Side-chain changes in a minibinder against prefoldin subunit alpha

The binder covers a surface of prefoldin subunit alpha from Candidatus Bathyarchaeota where helices bearing both hydrophobic and charged side chains lie beside valine-rich strands and a short loop. The 93-residue binder meets it with its second and third helices. All structures and outcomes here are computed, and none has been confirmed by experiment.

Target sequence: MSGEKTSEKEETLRRLIAELRLMQSSAEVLQRRLELLRSMEAELRIAESALKALRDVEEGTPILIPIGGGTYIDAKIGALKRVIVGVGADVSVEMEPEKALEDLSNRLEEVERASRAVEQQLEQLLTQMEIHQEGISRLAAELRGRAGVRET

Starting binder sequence: MSVKEEADAGLDEVEEEAKEIEPQSPFLAFPKRRLLRAIRLVREYIKEDEKPNAEEYQIMIERLRKELRKLQEQEREEMERAERFERARGRGR

This is the structural model for those sequences.
């Protein structure tokens, strides 16, 4: 009876440790994916703001185009009848500015929802990992205490 | 078949395969939706294109197909990871 309960505690401890290691790996994956989603959100917000500002710019308005190294060239805004939108997979298509703006807005909403979902998963996982760690610490102390009694 | 009809058939093939992907997590569900969005936007662009270009369309479709293959590989990896996790939890069954 007593040896059987000790063996069950040792098996439970090993199981909790194995589960915690898998949770740690999953948490790292979630964190990296959240960082990617946050980066995408920032880029999409910049694009949305720029396209909104360009709606109010007349054809022929002077602009500066950066060519790198702190160097710019002069250009003029064209008719802005079409914008080129990257849609993924190294594919780009032309579309009207209002359609592109609607698409950017929809993409922002989707990325924000995905980020929020990953954040919730990560918080839930971190909470469960804390519970596992507490259980591990408790069982380890119990088994250690039994070992000390046996030595006496 | 016209240039546009051939491209539409190629997009149908990619779209059907993309819809068959069954995400196990948001990490695959989001990319799947993005691929389907890309297919829709390419289809709309081709429909409205004033100067059909078969070579351009085939490049677009090939790139979409390459992305599809990446997602299919990710689907397999997610299934394998889920199986390893279940074995670790179910040890002794």
């Amino acid at each position: 009876m007593s040896g059987e309960k000790t063996s069950e505690k040792e098996e439970t401890l090993r199981r909790l440790i194995a589960e915690l290691r898998l949770m740690q790996s999953s948490a790292e994956v979630l964190q990296r994916r959240l960082e990617l989603l946050r980066s995408m959100e920032a880029e999409l917000r910049i694009a949305e703001s720029a396209l909104k500002a360009l709606r109010d710019v007349e054809e022929g308005t002077p602009i500066l185009i950066p060519i790198g190294g702190g160097t710019y060239i002069d250009a003029k805004i064209g008719a802005l009848k079409r914008v080129i939108v990257g849609v993924g997979a190294d594919v780009s298509v032309e579309m009207e500015p209002e359609k592109a703006l609607e698409d950017l807005s929809n993409r922002l909403e989707e990325v924000e929802r995905a980020s929020r979902a990953v954040e919730q998963q990560l918080e839930q996982l971190l909470t469960q990992m804390e519970i596992h760690q507490e259980g591990i610490s408790r069982l380890a102390a119990e088994l250690r205490g039994r070992a000390g009694v046996r030595e006496t | 078949m016209s240039v546009k009809e051939e491209a539409d058939a190629g997009l149908d093939e990619v779209e059907e395969e993309a819809k068959e992907i069954e995400p196990q997590s948001p990490f695959l569900a989001f990319p799947k939706r993005r691929l389907l969005r890309a297919i829709r936007l390419v289809r709309e662009y081709i429909k409205e294109d004033e100067k059909p270009n078969a070579e351009e369309y085939q490049i677009m479709i090939e790139r979409l197909r390459k992305e599809l293959r990446k997602l299919q590989e990710q689907e397999r990896e997610e299934m394998e990871r889920a199986e390893r996790f279940e074995r670790a939890r179910g040890r002794g069954r």

Trial 1. R34W/L41D changes two residues in binder helix 2: R34 grazes target M40 and V87, and L41 rests on target V87 and M95. The pair is predicted to strengthen binding greatly and is carried forward. W34 lies against target M40, R107 and V111, while D41 keeps the leucine's contacts and forms a salt bridge with target R107, despite the nearby negative charge of target D103. Aromatic packing and charge pairing may both contribute, but the trial does not separate them.

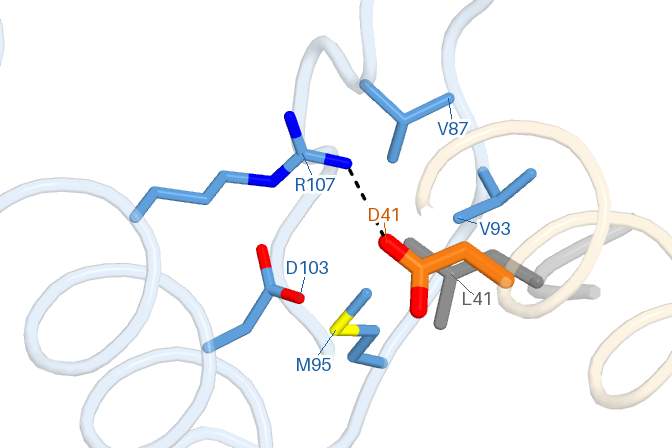
L41D beside target V87, M95, D103 and R107, with the old side chain gray, the new one orange and target residues blue. Each close-up shows one of several predicted models, with close polar atoms joined by dashes; a bond that most other predictions lack is treated as absent in the text.

Trial 2. W34S/R89S replaces the tryptophan lying on target M40, R107 and V111 and an arginine touching target E19. Computed binding goes down. S89 still reaches E19, but S34 only brushes the target, and binder D41 loses its salt bridge. Removal of the large ring is the likelier cause.

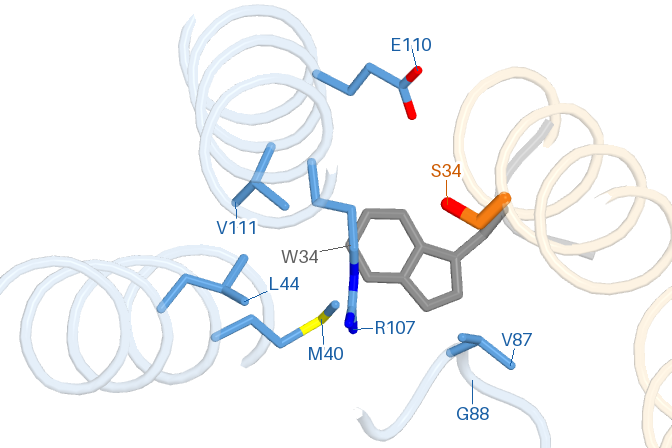
W34S with target M40, V87, R107, E110 and V111.

Trial 3. In E44Q/R63K/F85M/G90M, the outgoing E44 pairs with target K99, R63 touches target D90 and V91, F85 touches target L22, and G90 has no lasting partner. Predicted binding is about the same, and the changes are not kept. K63 adds a salt bridge to target D90, Q44 scarcely reaches K99, and neither methionine engages the target. Gains and losses may cancel, or each may be small.

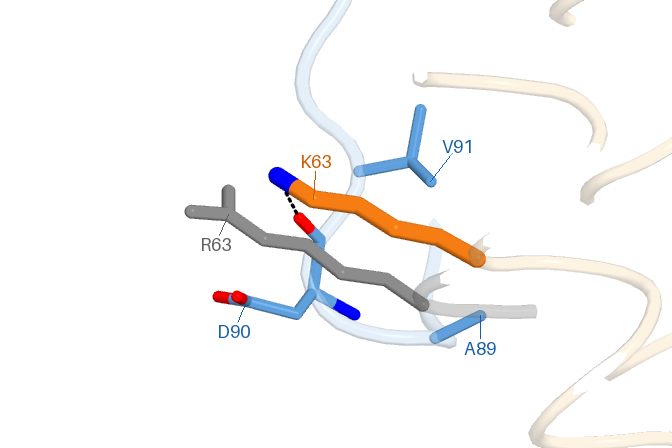
R63K with target A89, D90 and V91.

Trial 4. W34Q/K51D/L71I alters the tryptophan on target M40, R107 and V111, along with two residues lacking steady contacts. The set is predicted to weaken binding. Q34 merely skims target V87, R107 and E110, and the other two remain unengaged. As with serine, a smaller polar side chain apparently cannot replace the ring's broad packing surface.

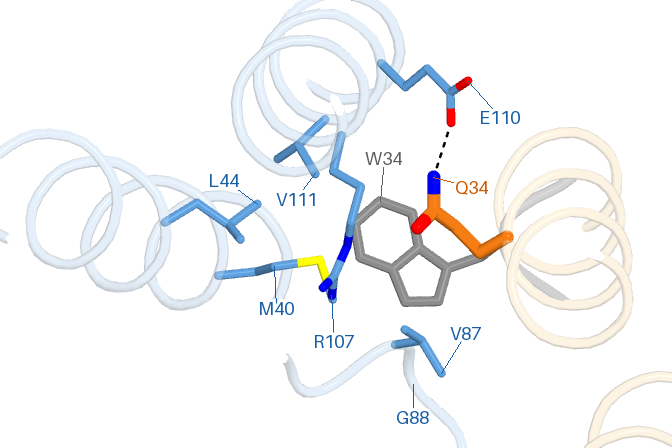
W34Q with target M40, V87, R107, E110 and V111.

Trial 5. P26L/E44S/R81D replaces a proline on target A117 and Q121, the glutamate paired with target K99, and an arginine with no stable contact. Computed binding falls. L26 touches target A117 and V118, and S44 hydrogen-bonds to K99, but binder F30 loses its packing against target L37, M40 and E110. This suggests that the start of helix 2 sits less snugly.

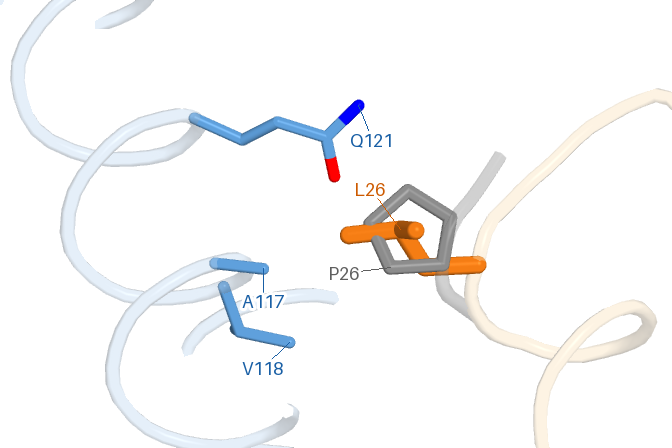
P26L with target A117, V118 and Q121.

Trial 6. S25R/R37M/L64R/E67Y involves both contacting helices. Beforehand, S25 has no steady partner, R37 lies on target R107 and pairs with target E110, L64 grazes target A89 and V91, and E67 touches A89. The combination is predicted to diminish binding sharply. The variant cannot be placed reliably on the target, so no contacts are available to explain the loss.

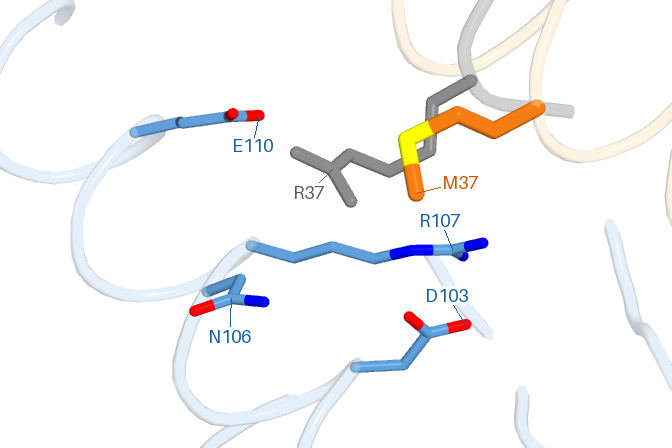
R37M with target D103, N106, R107 and E110.

Trial 7. E62M/R63K/L71I/R89S is confined to binder helix 3, where R63 holds target D90 and V91, R89 touches target E19, and the other two make no steady contact. Computed binding goes up, and all four changes join the best design so far. K63 retains the hydrogen bond to the D90 backbone, S89 hydrogen-bonds to E19, and binder F85 and E44 gain packing against target E19 and K99, respectively. A closer fit near E19 may help, though no single change can be credited.

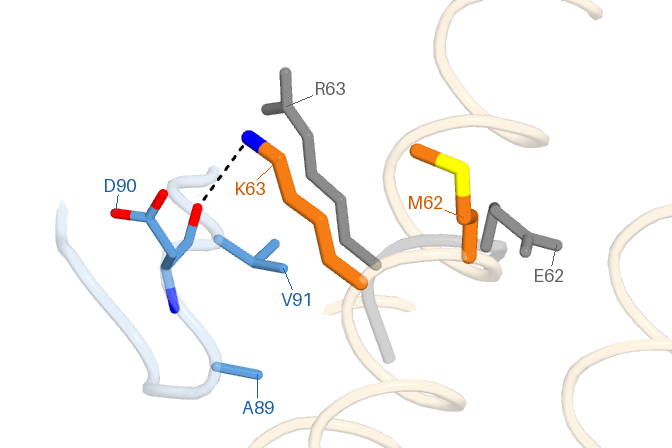
R63K and E62M with target A89, D90 and V91.

Trial 8. P26L/R37Y/Y45D exchanges a proline now just grazing target Q121, the arginine on target R107 and E110, and a tyrosine resting on target V93. Predicted binding weakens greatly, and no dependable bound arrangement emerges. Putting a charge where a ring covered valine could be costly, but this is conjecture.

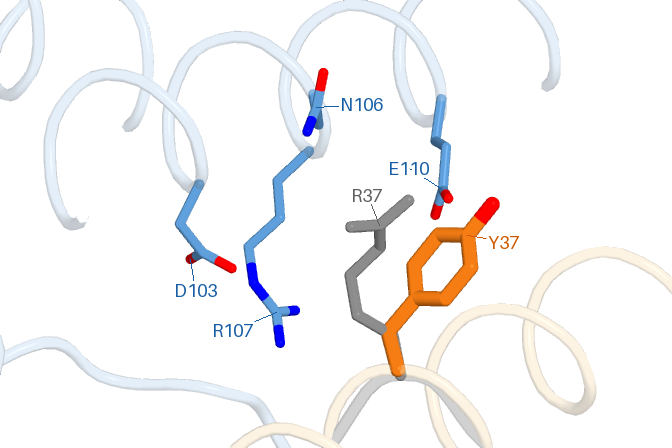
R37Y, with the variant laid onto the earlier design's pose, near target D103, R107 and E110.

Trial 9. P26T/R37Q again replaces the proline near target Q121 and the arginine paired with target E110. Computed binding holds level, and neither change is retained. T26 touches target A117, Q37 makes only glancing contacts, and binder R33 takes up a salt bridge with E110. That substitute pairing may cover for the missing arginine.

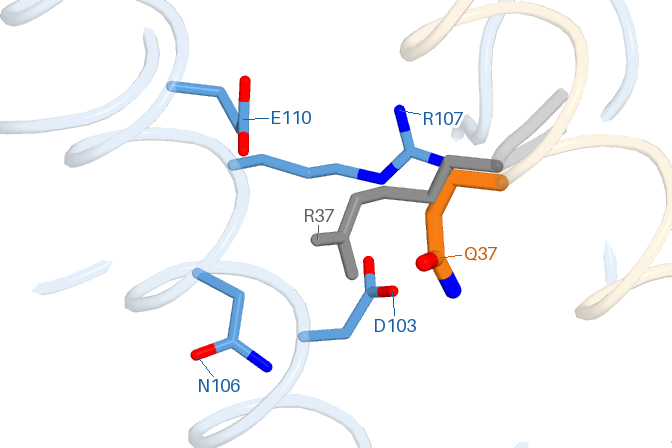
R37Q with target D103, N106, R107 and E110.

Trial 10. In L28F/A38P/D41E, the original L28 has no steady contact, A38 sits on target V87, and D41 touches target V87 and M95 while pairing with target R107. These changes are predicted to diminish binding. F28 reaches target R33, P38 touches target V87 and G88, and E41 pairs with target K99, giving up R107 and M95. The longer acid may suit this site less well, and proline may strain the helix.

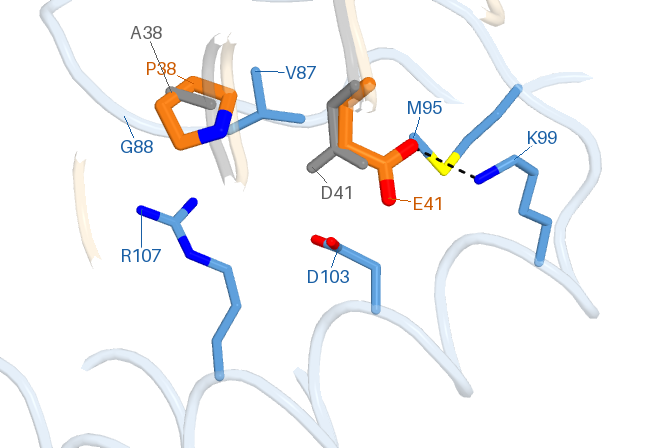
D41E and A38P with target V87, G88, M95, K99 and R107.

Trial 11. P26R/A38S/V42I/L64F alters the alanine on target V87 and three lightly engaged residues: P26 near target Q121, V42 near the target's strand valines, and L64 near target A89. Computed binding goes down. Yet S38 hydrogen-bonds to target R107 and the V87 backbone, I42 meets V87, and F64 covers target A89 and V91, while R26 stays marginal. The contacts do not explain the loss, although burying a polar serine could carry a cost.

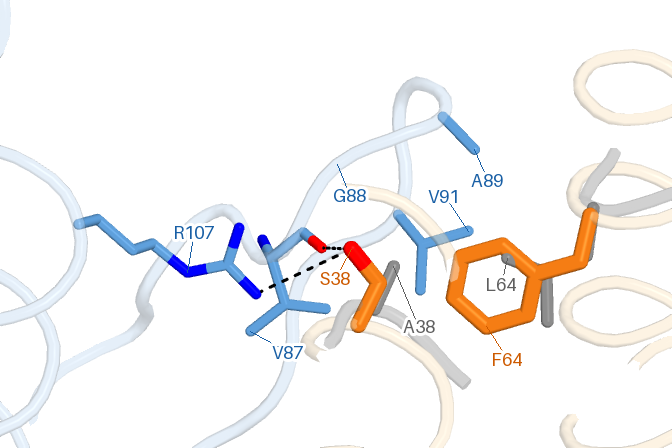
A38S and L64F with target V87, A89, V91 and R107.

Trial 12. F27W/E44L enlarges a ring lying on target R33 and removes the acid paired with target K99. Predicted binding is essentially unchanged, so the best design so far stands. W27 extends over target R33, L36 and L37, whereas L44 loses touch with the target. Extra packing may offset the lost salt bridge, or neither may matter much.

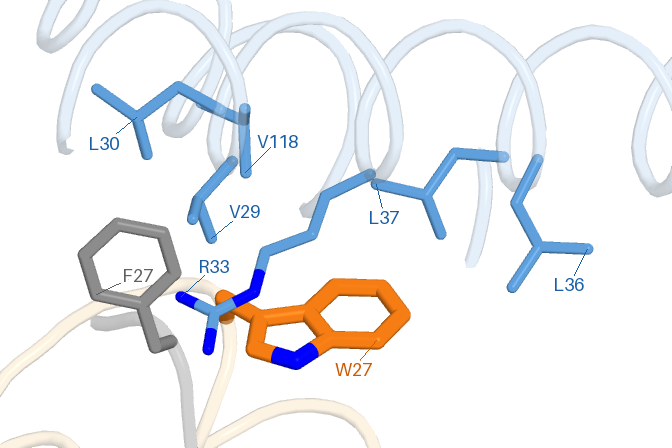
F27W with target R33, L36 and L37.

Trial 13. P31W/M60A/K63R changes a proline without steady contacts, a methionine on target V91, and the lysine on target D90 and V91. Together they are predicted to boost binding, and they are carried forward. A60 and R63 preserve their predecessors' contacts, and W31 finds no stable partner. Elsewhere, binder Q74 gains a hydrogen bond to target R33, and binder R33 no longer lies near the like charge of target R113. The benefit may therefore be indirect, perhaps through removing a proline from helix 2.

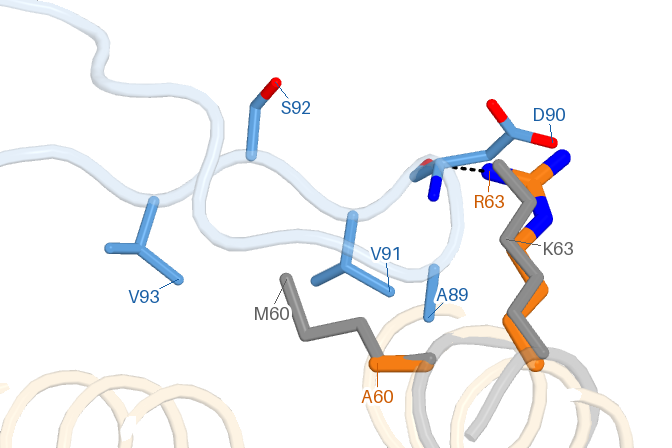
K63R and M60A with target A89, D90, V91 and V93.

Trial 14. A38M/R63W/R84V/A88W replaces A38 on target V87, R63 on target D90 and V91, R84 on target L22, and A88, which skims target R15, A18, E19 and L22. Computed binding drops. W88 gains packing there and a backbone hydrogen bond with R15, and V84 keeps L22. However, M38 shifts to target G88, W63 trades its contacts for target A89, and binder D41 loses target M95 and R107. Disruption around the target's strands probably outweighs the added contacts.

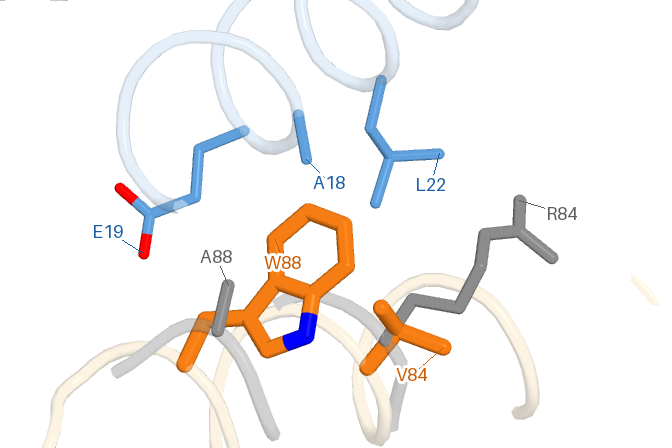
A88W and R84V, with the old binder laid onto the new pose, near target A18, E19 and L22.

Trial 15. In F27L/E44V/A60G/R93Y, the outgoing F27 covers target R33, L36 and L37, E44 pairs with target K99, A60 touches target V91, and R93 grazes target E11. The set is predicted to weaken binding severely. L27 keeps R33 but exchanges the two leucines for target V118, and the other new residues make no steady contact. Binder W31 now meets target L36 and M40, apparently without making up for these losses, and glycine may also loosen helix 3.

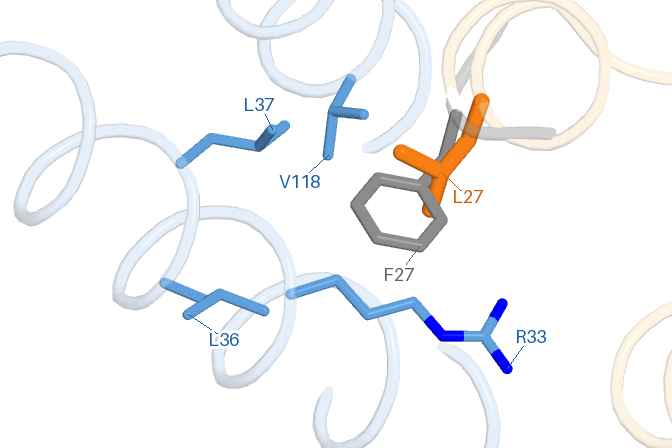
F27L with target R33, L36, L37 and V118.

The best design overall comes from trial 13. It carries P31W/R34W/L41D/M60A/E62M/L71I/R89S, with position 63 back to arginine. Its interface is modelled with confidence, and it is predicted to bind far more strongly than the starting design.

Final binder sequence: MSVKEEADAGLDEVEEEAKEIEPQSPFLAFWKRWLLRAIRDVREYIKEDEKPNAEEYQIAIMRLRKELRKIQEQEREEMERAERFERASGRGR

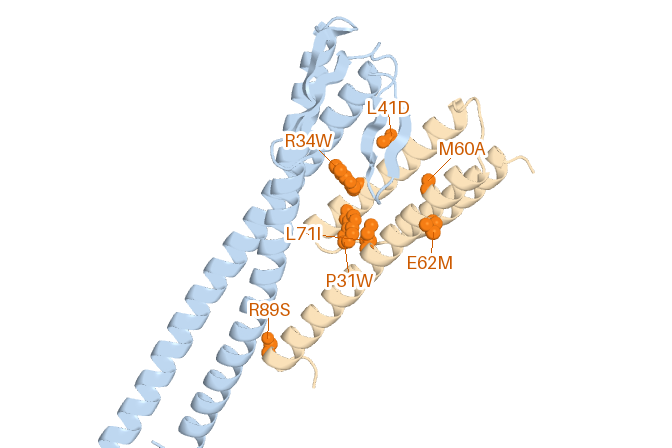
The final complex, with the target pale blue, the binder pale orange and side chains that differ from the start as orange spheres.

The predictions favor a binder whose helix 2 lays aromatic rings on the target's helices: F27 on target L36 and L37, F30 on target L37 and M40, and W34 on target M40, R107 and V111. Toward the strands, they favor a small A38 against target V87, a short acid at 41 paired with target R107, and Y45 over target V93. On helix 3, arginine or lysine at 63 holds the target D90 backbone, alanine at 60 suffices against target V91, and F85 and S89 meet target E19. The salt bridges from binder positions 37 and 44 appear replaceable in some combinations. Since every trial combines changes, the cautions are inferences: the predictions disfavor smaller polar residues at 34, proline, serine or methionine at 38, aspartate at 45, glycine at 60, and new contacts gained at the expense of those made by binder F30 or D41.